# Side-chain recognition at a bacterial PC4-like domain

A tyrosine sits on a β-strand of the target, a bacterial transcriptional coactivator p15 (PC4) C-terminal domain-containing protein. Its ring belongs to a site built mostly of strands, where aliphatic side chains mix with polar and charged ones.

Target sequence: MSSTVEDLTIHYEEDGQIIVKELDKEVLTKGAWTTIMFRYQQLDRKTEEYGKDMYTIRRFRKMKGEYRPQSKFNISSPAQARKIIDALEGWLKDVEE

The starting design is a 63-residue minibinder whose two helices are joined by a long loop.

Starting sequence: SREEQIEETKAALRYYRRMKMGYSPDPYGEPEDGGPMPSDKQIDHAMYMIRVLEARLAELEAQ

Backbone model:
Amino acid sequence: MSSTVEDLTIHYEEDGQIIVKELDKEVLTKGAWTTIMFRYQQLDRKTEEYGKDMYTIRRFRKMKGEYRPQSKFNISSPAQARKIIDALEGWLKDVEE
Amino acid sequence: SREEQIEETKAALRYYRRMKMGYSPDPYGEPEDGGPMPSDKQIDHAMYMIRVLEARLAELEAQ
């Protein structure tokens, strides 16, 4: 398992073939509980092409010097992403820095 | 046969490697999202099995 936030990844290969291609990583919170949003593409083995961009929010807990995965939330569509953005933006209008 | 043992070992490796990463572990299907992330116990078991199976595969392929 990874010992640093920089090493945390969703990149995944089988038999030298990249199945999940990590494109970007945004660390949302860092600490004993670390939350990272990844942008990625997944290989469609039938077409041998990578699909469209996808997103996943992963939560890790640091235990005994290693980060261990705890939970995930996949953003499954542009419509879902828009609803999340709109809700957060609305709530944030009332929040002072 | 040795060839059959190699293929069985590779399938078992795919199972545990997928499980550790949170993918559906069936080695004959696609590596789809497998639902909740694995528990610490599942991860520890998978890491142990991967170590054993990699050694077994190396032994088989050296013949």
């Amino acid at each position: 398992m990874s010992s640093t936030v920089e090493d945390l990844t969703i990149h995944y290969e089988e038999d030298g073939q990249i199945i999940v291609k990590e494109l970007d990583k945004e660390v949302l919170t860092k600490g004993a509980w670390t939350t990272i949003m990844f942008r990625y593409q997944q290989l469609d083995r039938k077409t041998e092409e990578y699909g469209k961009d996808m997103y996943t929010i992963r939560r890790f807990r640091k235990m005994k010097g290693e980060y261990r995965p705890q939970s995930k939330f996949n953003i499954s569509s542009p419509a879902q992403a828009r609803k999340i953005i709109d809700a957060l933006e609305g709530w944030l209008k009332d929040v002072e820095e | 046969s040795r060839e059959e043992q190699i293929e069985e070992t590779k399938a078992a490796l795919r199972y545990y490697r997928r499980m550790k990463m949170g993918y559906s572990p069936d080695p004959y299907g696609e590596p789809e999202d497998g639902g909740p992330m694995p528990s610490d116990k599942q991860i520890d078991h998978a890491m142990y099995m991967i170590r054993v199976l990699e050694a077994r595969l190396a032994e088989l392929e050296a013949q």

All structures and effects described here come from computation, and none has been measured experimentally. Each mutant is built on and compared with the current lead, initially the starting design. Substitutions are always in the binder.

## R17K, G35Q and D44E

Once R17K, G35Q and D44E are introduced, predicted binding becomes far weaker. In the current lead, Arg17 grazes target Tyr12, the Gly35 backbone hydrogen-bonds to target Lys72, and Asp44 pairs with target Arg68. The mutant cannot be placed reliably, so no single cause can be traced, and it is dropped.

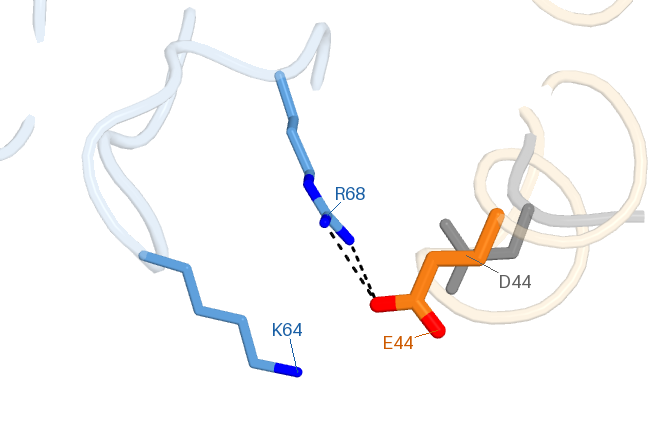
D44E beside target Lys64 and Arg68, with the old side chain gray, the new one orange and target residues blue. Each close-up shows one of several predicted models, with close polar atoms joined by dashes; some don't hold up in repeat predictions, and the text doesn't count them.

## M21Y, E30G and Q42E

The M21Y/E30G/Q42E mutant's modelled grip is far looser than before. Binder Met21 originally rests on target Tyr12 and Glu30 skims target Arg45, while binder Gln42 has no lasting partner. No dependable complex emerges to show which change matters, and the starting design stays.

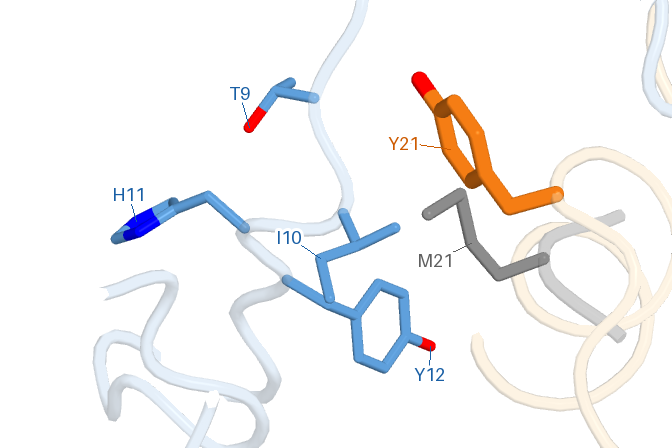
M21Y with target Thr9, Ile10, His11 and Tyr12.

## G22V, Y23F and D40M

With G22V, Y23F and D40M, the computed complex seems much more loosely bound. Beforehand, Gly22 brushes target Lys72, Tyr23 lies against target Tyr12 and Val20, and Asp40 meets target Met63 and Arg68. The new geometry is too uncertain to interpret, and the combination is discarded.

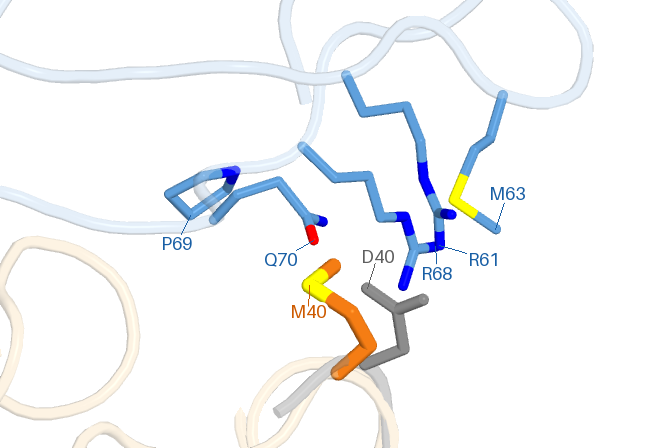
D40M, laid onto the earlier pose, with target Arg61, Met63 and Arg68.

## E7A, Y23F and D44N

Once E7A, Y23F and D44N are introduced, the design is predicted to bind more tightly and becomes the current lead. Phe23, in the loop, keeps target Tyr12 and Val20 and adds Ile10, a nonpolar patch that plausibly suits a ring without a hydroxyl. On the second helix, Asn44 trades the salt bridge to target Arg68 for a hydrogen bond, and Asp40 also loses its bridge to that arginine. Position 7 stays outside the interface. Credit cannot be divided, but Y23F is evidently tolerated in this company.

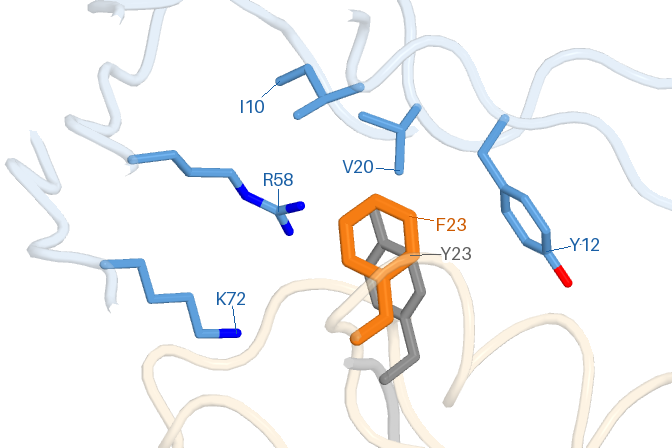
Y23F with target Ile10, Tyr12 and Val20.

## G22T

The G22T mutant's predicted hold is far looser, so glycine stays. The Gly22 backbone hydrogen-bonds to target Arg58 and Lys72. Threonine bonds to both and also touches target Pro69, but binder Glu30, Pro31 and Glu32 each lose a packing contact. A β-branched residue may distort a loop that relies on glycine's flexibility, which would also fit the valine mutant.

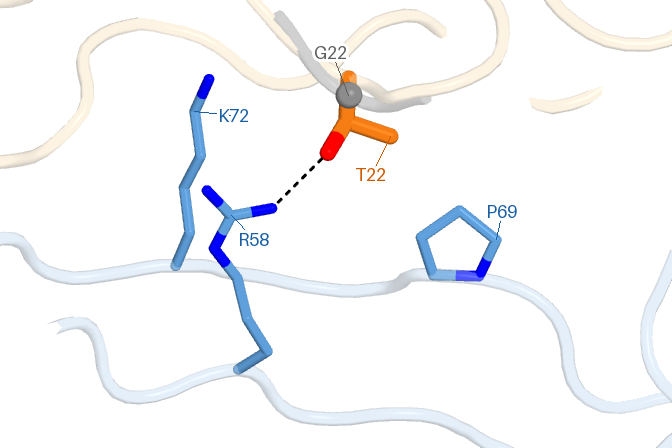
G22T with target Arg58, Pro69 and Lys72.

## E30R

With E30R, the modelled complex seems more tightly bound, and this mutant becomes the current lead. Loop residue Glu30 both contacts and hydrogen-bonds to target Gln42, whereas arginine keeps only the packing. These contacts do not explain the gain, although a positive charge may better suit nearby target Asp44.

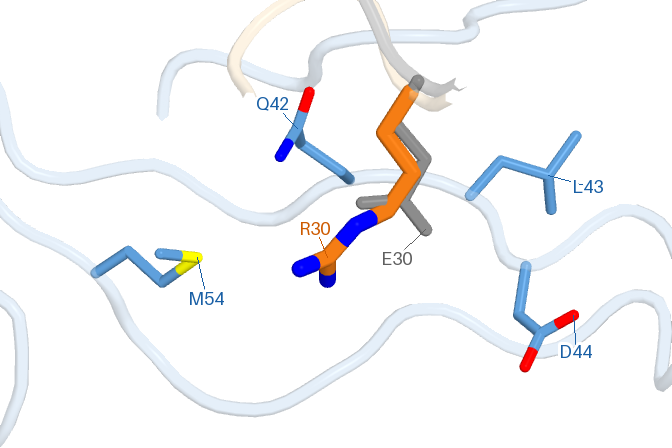
E30R with target Gln42, Leu43, Asp44 and Met54.

## F23W and D40H

Once F23W and D40H are introduced, expected binding becomes far weaker. Tryptophan keeps phenylalanine's partners and reaches target Tyr40 and Thr56 as well. His40 gives up polar links to target Arg61 and Gln70 to lie against Met1 and Arg68. Meanwhile, binder Met21, Arg30 and Pro31 lose their respective packing with target Tyr12, Gln42 and Ile19. Displacement by the larger ring or loss of the acid could be responsible, and neither substitution is kept.

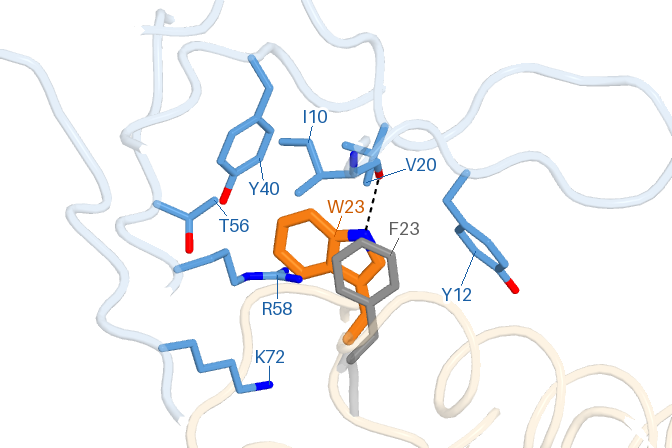
F23W with target Ile10, Tyr12, Val20, Tyr40 and Thr56.

## Q5R

The Q5R mutant's computed grip is about as tight as before. Neither side chain at this first-helix position engages the target steadily, and the current lead keeps glutamine.

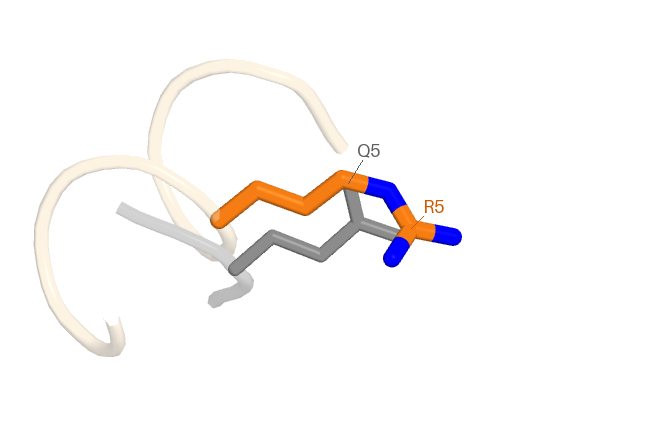
Q5R, with no target residue near enough to draw.

## M37S and N44D

With M37S and N44D, the predicted complex seems far more loosely bound. Loop residue Met37 spreads over target Arg58 and the strand from Pro69 to Lys72, whereas serine offers only a hydrogen bond to the Lys72 backbone. Asp44 restores the salt bridge to target Arg68. Lost packing is the likelier cause, though it is not isolated, and both are dropped.

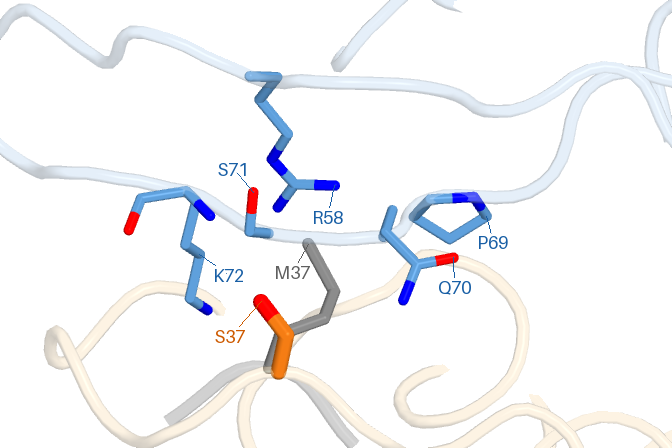
M37S with target Arg58 and Pro69 through Lys72.

## F23P and E32S

Once F23P and E32S are introduced, modelled binding becomes far weaker, and the pair is set aside. Proline removes the ring lying on target Tyr12 and Val20. Serine removes an acid that pairs with target Lys72 and hydrogen-bonds to Asn74. Either loss could matter, but there is no trustworthy mutant structure to consult.

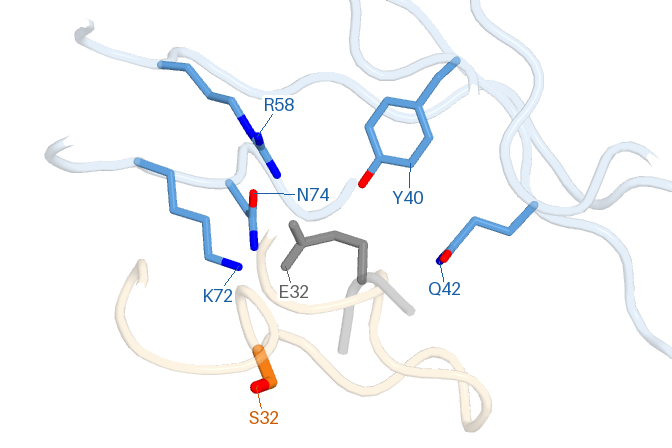
E32S, laid onto the earlier pose, with target Tyr40, Gln42, Lys72 and Asn74.

## R17Q and G35A

The R17Q/G35A mutant's predicted grip is looser than before. Gln17, like arginine, only grazes target Tyr12, while Ala35 turns a glancing contact with target Lys72 into a backbone hydrogen bond. Binder Arg14 also escapes the like charge of target Arg45. Nothing here accounts for the decline, and the current lead stands.

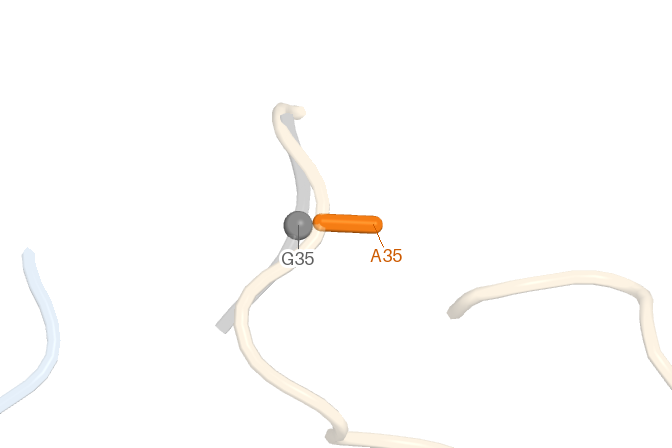
G35A, with no target residue within drawing range.

## S24A and G34Q

With S24A and G34Q, the computed complex seems more tightly bound, and both pass into the current lead. Where Gly34 hardly reaches target Asn74, glutamine hydrogen-bonds to it and to Lys72. Position 24 has no steady partner before or after. Elsewhere in the loop, Asp26 gains a salt bridge to target Arg45, and Pro27 settles on target Tyr12 and Ile19. Binder Arg14 loses its bridge to target Glu14, and Gly22 its bond to target Arg58. The new amide is a plausible contributor, but either substitution could help reseat the loop.

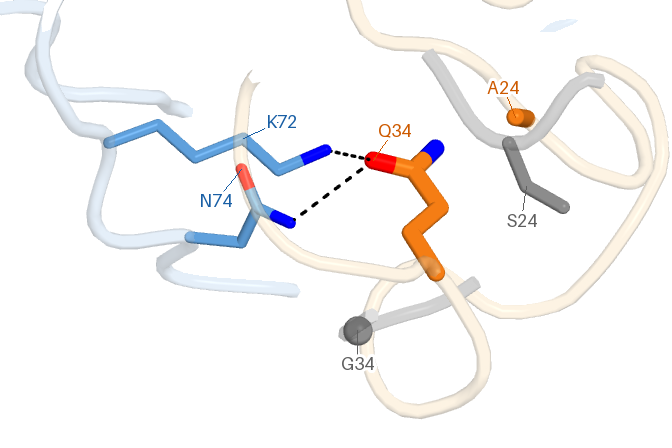
G34Q and S24A, with the old binder laid onto the new pose, beside target Lys72 and Asn74.

## Y28Q

Once Y28Q is introduced, the design is expected to bind far more weakly, so tyrosine remains. Tyr28 covers target Ile19, Leu43 and Arg45, of which glutamine retains only Arg45. The newly gained contacts of binder Asp26 and Pro27 vanish too, suggesting that the ring anchors this stretch of loop on a nonpolar surface.

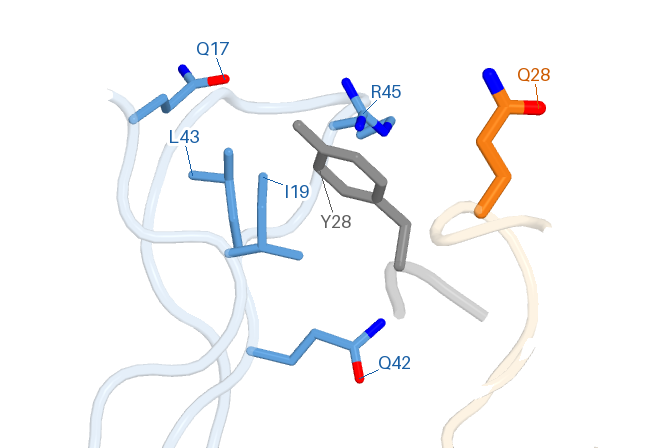
Y28Q with target Ile19, Leu43 and Arg45.

## K20I, Q34H and M37L

The K20I/Q34H/M37L mutant's modelled hold is far looser. Position 20 skims target Met1 either way. His34 exchanges glutamine's hydrogen bonds for one to target Tyr40 and packing against Asn74. Leu37 keeps methionine's contacts from target Pro69 to Lys72 but misses Arg58. Both loop changes may cost something, and none of the three is retained.

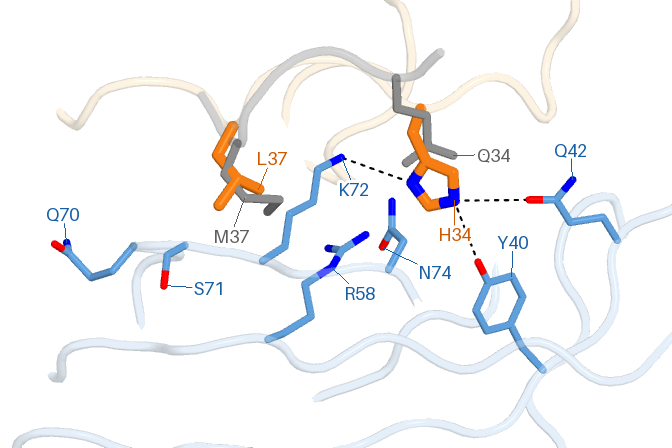
M37L and Q34H with target Tyr40, Arg58, Lys72 and Asn74.

## R17T

With R17T, the predicted complex seems more loosely bound, and arginine stays. Threonine, on the first helix, sits against target Tyr12, which arginine only brushes, so the contacts leave the loss unexplained.

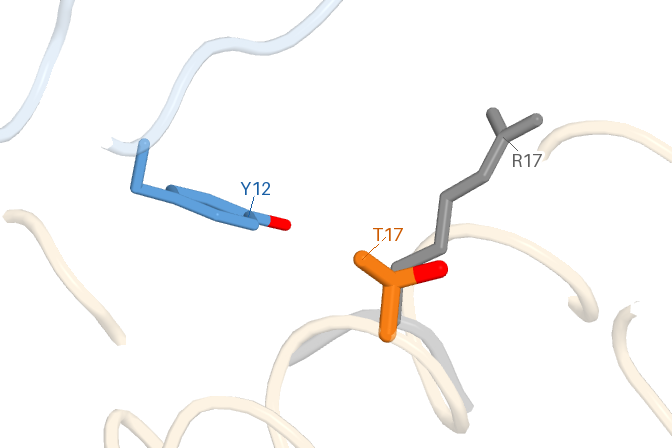
R17T beside target Tyr12.

## Y28F and P31T

Once Y28F and P31T are introduced, computed binding becomes far weaker, and both are rejected. Tyr28 had covered target Ile19, Leu43 and Arg45, and Pro31 had rested on target Met54, Asn74 and Ser76. Neither replacement holds a steady contact. Binder Asp26 loses its salt bridge while Asp33 gains one to target Lys72, suggesting a loop rearrangement that either substitution might cause.

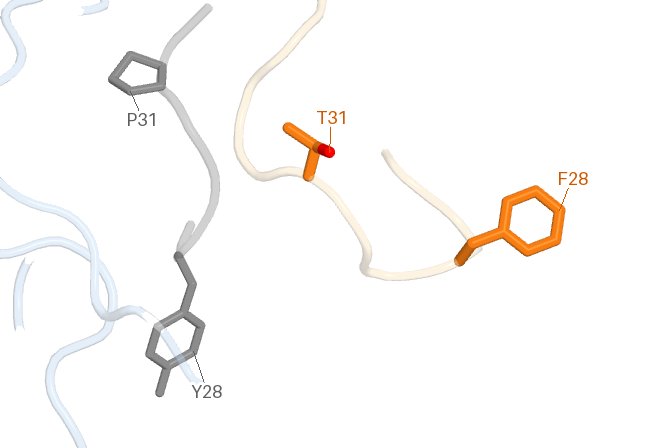
P31T and Y28F, with the old binder laid onto the new pose and no target residue close enough to draw.

## E7A, Y23F, S24A, E30R, G34Q and D44N together

The best design carries these six substitutions. Its interface is modelled with confidence, and it is predicted to bind far better than the starting design.

Final sequence: SREEQIAETKAALRYYRRMKMGFAPDPYGRPEDQGPMPSDKQINHAMYMIRVLEARLAELEAQ

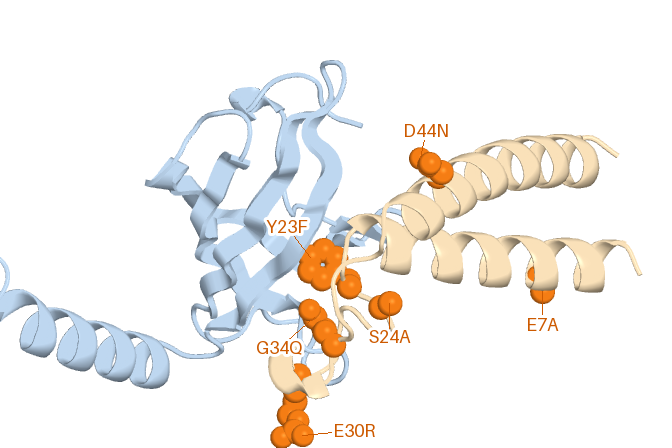
The whole final complex, with the target pale blue, the binder pale orange and side chains that differ from the start as orange spheres.

## What this target wants from a binder

The predictions favor a loop that lays nonpolar side chains across the target's strands: Phe23 on target Ile10, Tyr12 and Val20; Tyr28 on target Ile19 and Leu43; and a long, flexible Met37 spanning target Arg58 and Pro69 to Lys72. Binder Met21, Pro27 and Pro31 extend this packing.

Around it, the favored design places acids against target arginines, with Asp26 at Arg45 and Asp40 at Arg61 and Arg68, while binder Arg18 pairs with target Glu14. Amides supply hydrogen bonds, from Gln34 to target Lys72 and Asn74, and from Asn44 to target Arg68.

Single substitutions give the clearest support to Arg17, Gly22, Tyr28 and Arg30 in the binder, and warn especially against β-branching at 22 and losing the ring at 28. Tryptophan or proline at 23, threonine at 31, histidine at 34, anything larger than glycine at 35 and shorter side chains at 37 also look unfavorable, though that evidence comes only from combined substitutions. Extra local contact is not enough, particularly when the rest of the loop loses its own.